The binder covered a surface of 2-(S)-hydroxypropyl-CoM dehydrogenase from Planctomycetia that was built from loops and adjoining helices. There, methionine, leucine and isoleucine side chains lay among charged residues and exposed backbone. The binder was a 67-residue minibinder that met this surface with three helices. All structures and binding outcomes described here were estimated by computation, and none was measured.

Target sequence: MSNQIHNHVLVIGGSHGISLELVRILSARDCQITAISRSQGELADDDLSGKGIRHIECDVVNGDLSKIELPNSLTGFVYCPGSIRLGPVKSAKPELLREDFELNVVGAMKCFQAAIPALRQSGSGSAVFFSTVAVNHGIAMHSYVAAAKGALQALAKTWAAELAPKIRVNCIAPALTETPLSANLLSTDEKKKTMAEKYPMGRYGTANDIAEMAAFLLSQRSRWITGQTIGVDGGMSGIVPL

Starting binder sequence: SNEETMEEYLEILKELLEKAKSEDLKEQIRWAIELAEELLENNEVTEKAIFSMFNIIEAIMYQIDQE

Modelled complex:
């Protein structure tokens, strides 16, 4: 067994968005996938339905994770649930902050804790969490998500320190806009161009752009990377182009 | 100019307000509109203001996509 790696990734989420694209990438690379979410969503789509993806229905915030039989061995774990809610500081409500914290932080911790024995069993586990550019850059009206993702980012670094070398732990800080910018959301090509031009790379990111980084961090090709938060945002948060 | 960009963002926010379904999200969009209008009125449309409003618009569009 020492020379055999069984690629099995636990995806919290997977029913839509970036996490669904990640499932498609991993599935195309012969990775075994277990997905946990409240509903199957697009995991039931024709391109995935014959791929042997195991779906477990659970509300990770309110459900009892101790009742779920997880795989005995995992090479990867990714926590995709999250929320974004805006409000200026003078109107922000503490109870809504608590709600964001439950989903973005406590849910992530509960799910990760449950997965640690299986991640350790593989001998080469990798965990990926999602942060936001709002953690390191003051962005107006981002009280809830900045606080929750800041906490999660700090926890991920602590977990990386405790679990090295057997389990790596990294974050992605995405700036994903492609799906919301479909023709149904904006009325003109000029408005779409205005938004796209803010990215130094000259285009919107896609779910695939983010999911490819997640797949890389979950794989052995990133075996020297732990404790990092990696921005995947077309350069938007980190550079000012000429 | 930055002012031209912020005017375009304001137009986008007004369109997004019409597309949003929940009153909670509409309230968020109205706050963003008020911020954009205040920045324009006070001649405070800096590069940082553009950066903030861009990210606010992205967060709103993400939420609309989830409705």

Each step mutated the running best, initially the starting binder, and was compared with it. Mutations were carried forward only where stated. Mutated positions always belong to the binder.

Step 1 changed E to D at position 15, L to A at 16, F to Y at 54 and A to G at 59. E15 had bonded to target S187 and K191, L16 had grazed target L185, F54 had rested on target M195, K198, Y199 and M236, and A59 had met target L86. The predicted change in binding was a decrease. Y54 gained a hydrogen bond to target Y199, but D15 kept only the salt bridge to target K191, and G59 made little contact. The lost bonds and a flexible glycine within a helix may both have contributed.

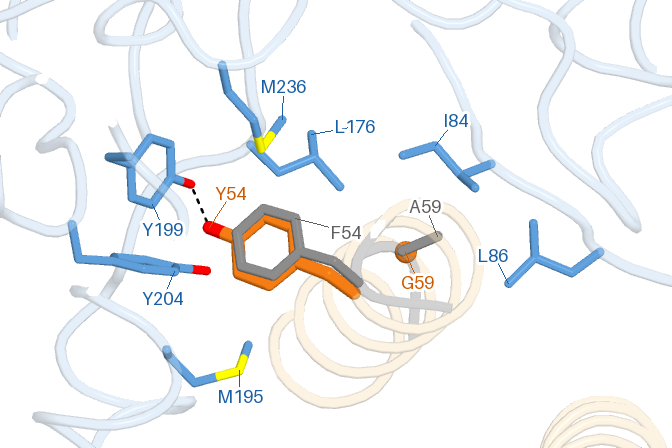
F to Y at 54 and A to G at 59 near target L86, M195 and Y199, with old side chains gray, new ones orange and target residues blue. Throughout, dashed lines are the polar contacts of just the one model drawn; the description keeps to bonds found in a majority of the models.

Step 2 changed L to R at position 35, where leucine had only brushed target A140 and M141. The prediction classed this mutant as affinity-reducing. R35 found no stable partner, while binder W31 lost target S91 and binder N55 lost target M236. A long, charged side chain probably suited this nonpolar edge poorly.

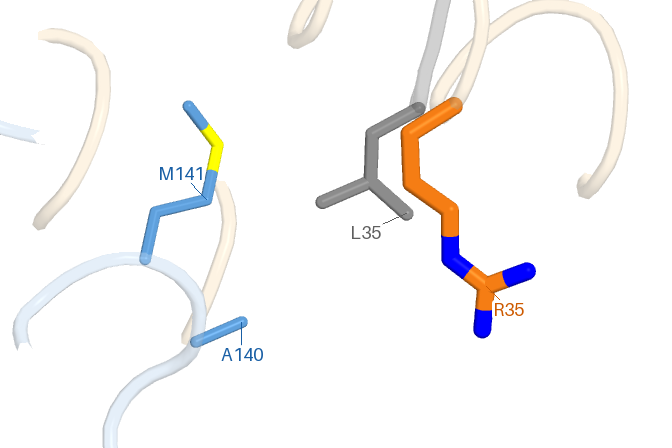
L to R at 35, beside target A140 and M141.

Step 3 changed L to I at position 16, which had lightly touched target L185. In the model, the mutant looked like a wash. I16 made no steady contact, suggesting that the leucine's marginal one had contributed little.

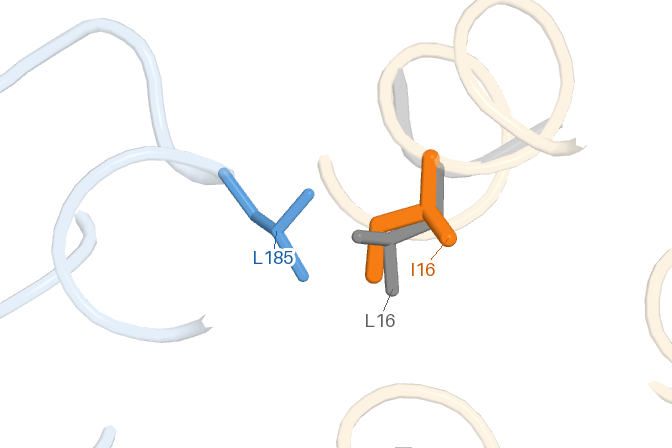
L to I at 16, beside target L185.

Step 4 changed D to G at position 65, where aspartate had lain against target T179. The change was predicted to help binding, and this design became the running best. G65 only skimmed target L181, so new contacts did not explain the gain. Removing a carboxylate that had no charged partner on the target may have lowered the cost of shedding water.

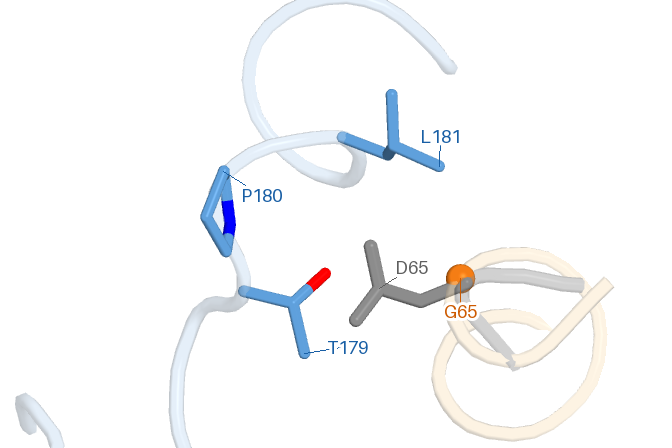
D to G at 65, near target T179, P180 and L181.

Step 5 changed N to M at position 55, I to W at 56, A to V at 59 and Q to M at 63, all on helix 3. N55 had contacted target I139 and M236, I56 target A140 and M141, A59 target L86, and Q63 target I84. With these mutations, predicted binding weakened sharply. W56 added a hydrogen bond to the backbone of target A140, and V59 spread across target I84, R85 and L86, but binder helix 2 lost contacts with target R85, G87 and M141. The added bulk may have crowded that helix away.

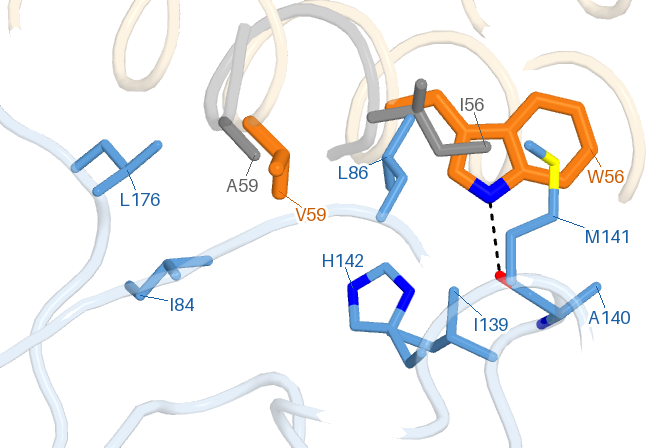
I to W at 56 and A to V at 59, among target I84, L86, A140 and M141.

Step 6 changed E to K at position 8, K to N at 19, F to Y at 54 and I to F at 60. E8 had hydrogen-bonded to target T194 near the like-charged target E190, and K19 to the backbone of target N184 and L185. F54 had occupied the patch around target M195, and I60 had touched target L86. Computed binding showed a decrease. K8 formed a salt bridge with target E190 and Y54 added hydrogen bonds, but N19 lost target N184 and binder W31 lost target M141. The new polar contacts apparently did not offset the losses.

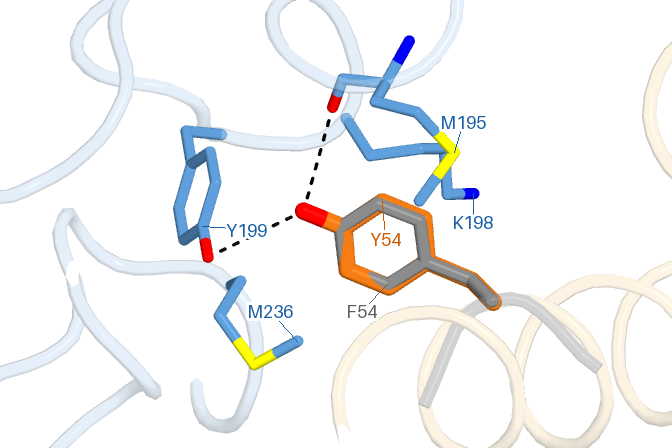
F to Y at 54, among target M195, K198, Y199 and M236.

Step 7 changed L to F at position 16, K to E at 19, F to Y at 54 and I to L at 56. L16 and K19 had leaned on target L185, F54 on the target M195 patch, and I56 on target A140 and M141. The mutant was computed to be strongly affinity-reducing. F16 reached target L186, but E19 made none of the lysine's backbone hydrogen bonds, and L56 exchanged target A140 for L86. A looser hold on these loops was a plausible cause, though no mutation was isolated.

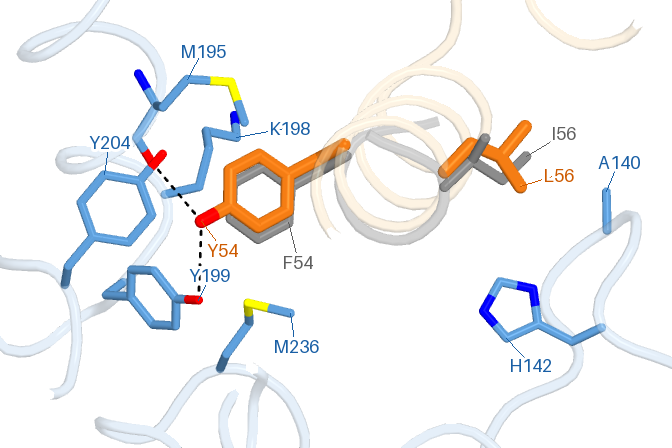
F to Y at 54 and I to L at 56, near target A140, M195 and Y199.

Step 8 changed E to D at position 8, Y to Q at 9, F to R at 51 and I to N at 56. E8 had bonded to target T194, and Y9 had touched target M195. F51 had covered target H137, I139, M236 and S237, and I56 target A140 and M141. The modelled mutant looked like a major setback. D8 and Q9 had no lasting contacts, R51 made only a hydrogen bond to the backbone of target M236, and N56 shifted to target L86. The polar replacements probably gave up too much hydrophobic packing.

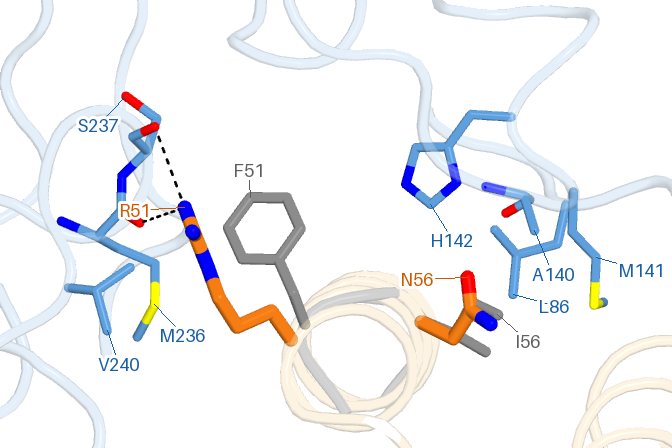
I to N at 56 and F to R at 51, near target L86, M141 and M236.

Step 9 changed K to V at position 19 and Q to N at 28. K19 had bonded to the backbone of target N184 and L185, and Q28 had lain along target R85 and L86. The pair was predicted to hurt binding. V19 scarcely reached target L185, while N28 kept a backbone hydrogen bond to target L86 but traded target R85 for M141. Both positions may have needed their longer side chains.

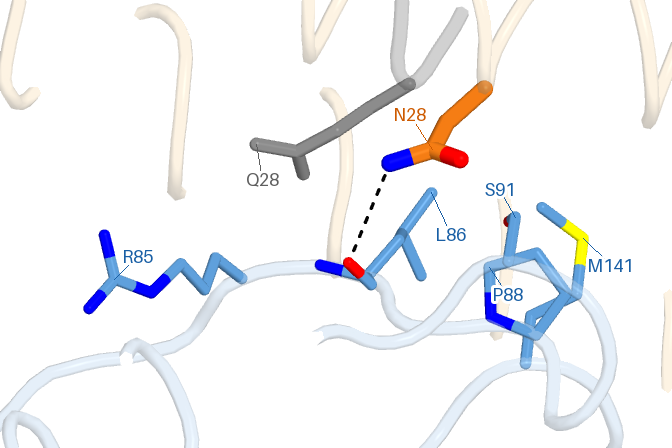
Q to N at 28, near target R85, L86 and M141.

Step 10 changed Y to F at position 9 and N to H at 55. Y9 had met target M195, and N55 target I139 and M236. With both mutations, predicted binding held about steady. F9 added target T194, and H55 swapped target M236 for V133. Either each mattered little or their effects cancelled.

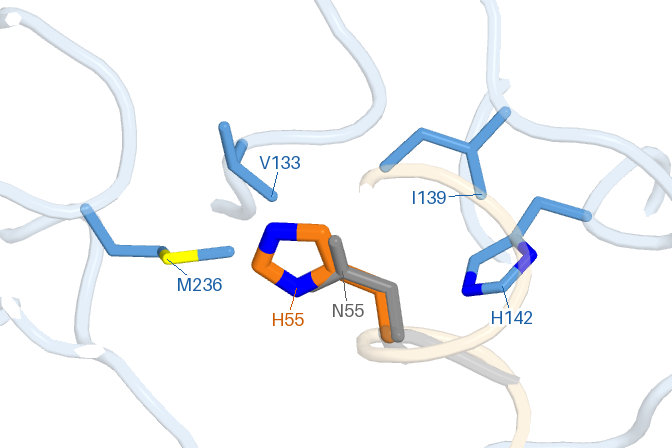
N to H at 55, among target V133, I139 and M236.

Step 11 changed Y to F at position 9 and S to D at 52. Y9 had rested on target M195, while S52 had barely reached target G138, I139 and A140. The predicted change in binding was an increase, and both mutations entered the running best. F9 contacted target T194 and M195, D52 settled against target I139 and A140, and binder K48 gained a hydrogen bond to the backbone of target G138. Comparison with step 10 hinted that D52 helped engage this loop, but neither mutation was tested alone.

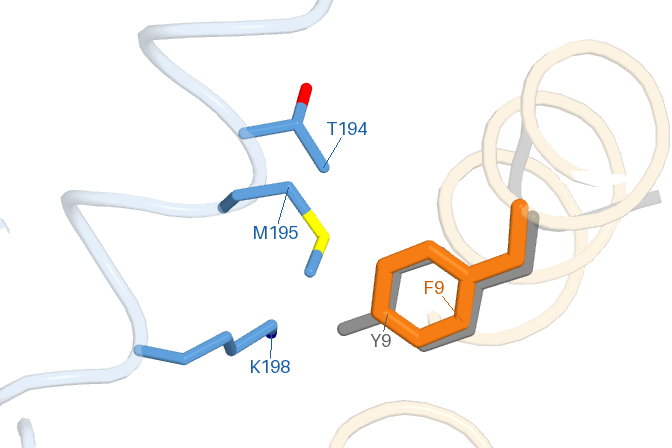
Y to F at 9, beside target T194, M195 and K198.

Step 12 changed E to N at position 4, E to I at 8, D to E at 24 and Q to R at 66. E4 had lacked a steady contact, and E8 had bonded to target T194 close to target E190. D24 had grazed target R85, and Q66 target H16. In the prediction this looked like an improvement, and all four were carried forward. I8 lay against target E190, K191 and T194, and E24 formed a salt bridge with target R85, while N4 and R66 remained peripheral. Relief of charge repulsion and the longer reach of glutamate were plausible contributors.

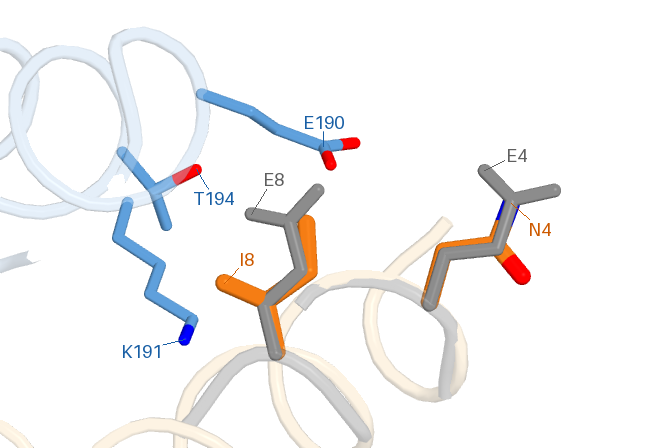
E to I at 8 and E to N at 4, with target E190, K191 and T194.

Step 13 changed D to F at position 52, which had contacted target I139 and A140. The change was expected to hurt binding. F52 touched the same residues, but binder K48 lost its bond to target G138. Aspartate may have helped orient that lysine, about one helical turn away, as a phenyl ring could not.

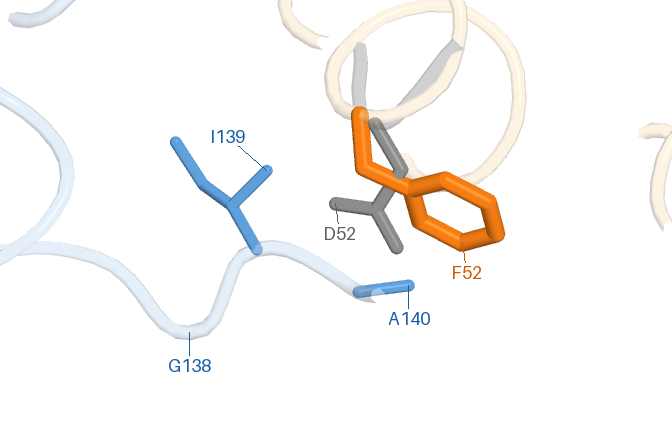
D to F at 52, beside target G138, I139 and A140.

Step 14 changed L to I at position 16 and E to P at 58. L16 had touched target L185, and E58 had met target L176 and hydrogen-bonded to target Y199. With this pair, modelled binding weakened. I16 lost its contact, and P58 touched only target M195. Because I16 had been roughly neutral in an earlier background, the likelier cause was proline, which removed the hydrogen bond and tends to distort helices.

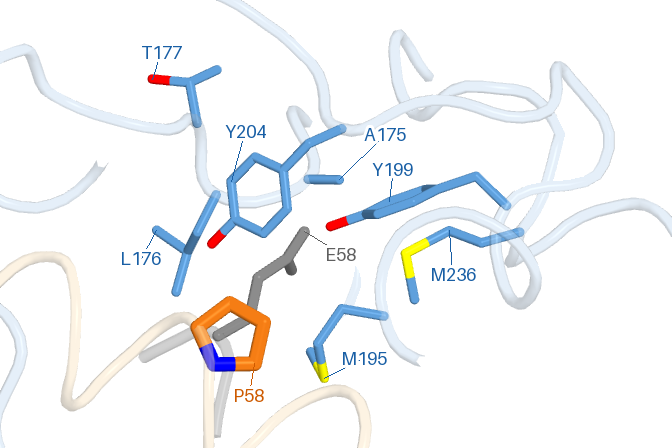
E to P at 58, near target L176, M195 and Y199.

Step 15 changed A to H at position 32 and R to H at 66. A32 had sat against target M141, and R66 had brushed target H16 and G82. Computed binding showed a large decrease. H32 still met target M141 and H66 stayed marginal, but binder Q28 lost target R85 and binder W31 lost target G87 and S91. A ring in the space of a methyl group probably displaced helix 2.

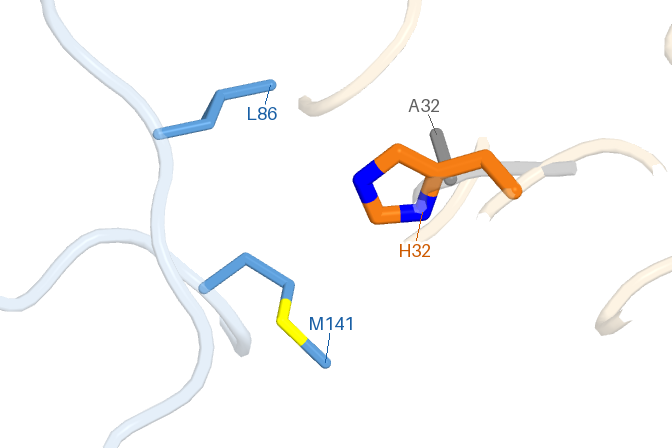
A to H at 32, beside target L86 and M141.

Step 16 changed T to H at position 5, E to R at 15, N to I at 55 and M to E at 61. T5 had skimmed target T194 and K198, and E15 had bonded to target S187 and K191. N55 had met target I139 and M236, and M61 target S182, L185 and L186. The prediction classed the mutant as affinity-reducing. H5 and E61 gained hydrogen bonds and I55 added target V133, but R15 lost the glutamate's bonds and E61 left the target leucines. Charge reversal near target K191 and lost nonpolar packing may have outweighed the gains.

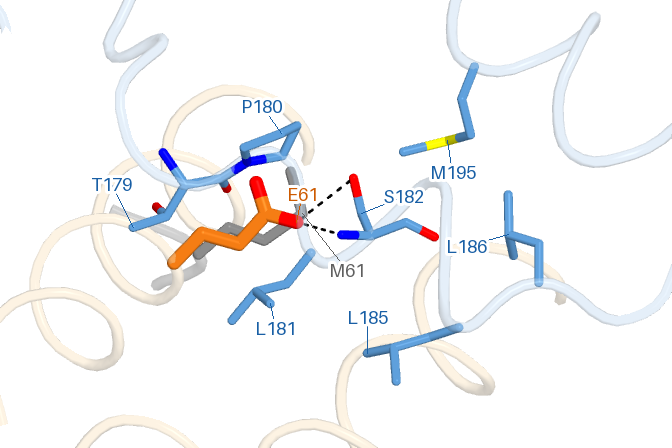
M to E at 61, among target T179, S182, L185 and L186.

Step 17 changed Q to F at position 63, where glutamine had rested on target I84. In the model, this looked like a step backward. F63 made no steady contact, suggesting that the rigid ring could not follow the flexible glutamine onto the loop.

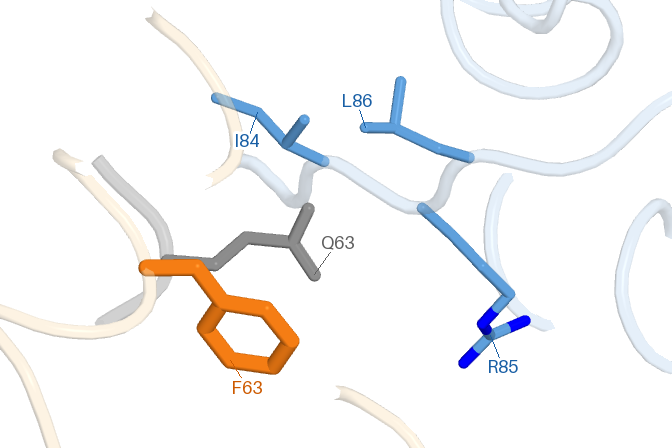
Q to F at 63, near target I84, R85 and L86.

The best design overall came from step 12 and was predicted to bind far better than the start. It carried N4, I8, F9, E24, D52, G65 and R66.

Final binder sequence: SNENTMEIFLEILKELLEKAKSEELKEQIRWAIELAEELLENNEVTEKAIFDMFNIIEAIMYQIGRE

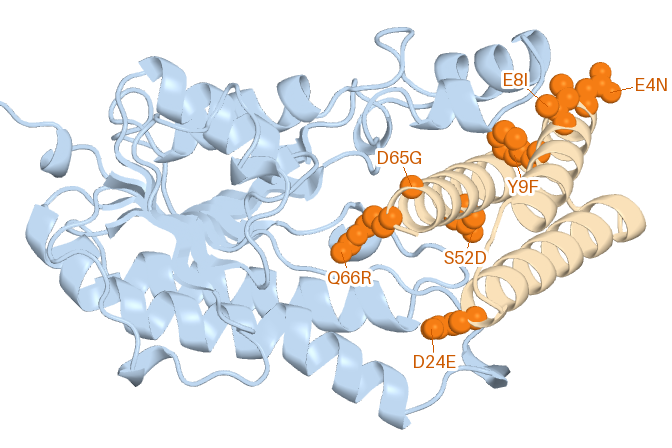
The final complex, with the target pale blue, the binder pale orange and side chains that differ from the start as orange spheres.

The predictions favored a hydrophobic center, with binder F9, I12 and F54 on target M195, F51 on target I139 and M236, W31 and I56 on target M141, and M61 on target L185 and L186. Around it they favored polar side chains with enough reach: binder E15 to target S187 and K191, E24 to target R85, E58 to target Y199, and binder K19, Q28 and K48 to loop backbone. The preferred binder also had nonpolar I8, small A32 and G65, acidic D52 and flexible Q63, although many of these preferences rested on grouped mutations or on contacts alone. Designs fared worse with added bulk near target L86 and M141, polar residues in the hydrophobic center, arginine at 35, shorter side chains at 15 or 19, or proline at 58. Tyrosine at 54 appeared only in losing combinations, and extra hydrogen bonds did not by themselves secure better predicted binding.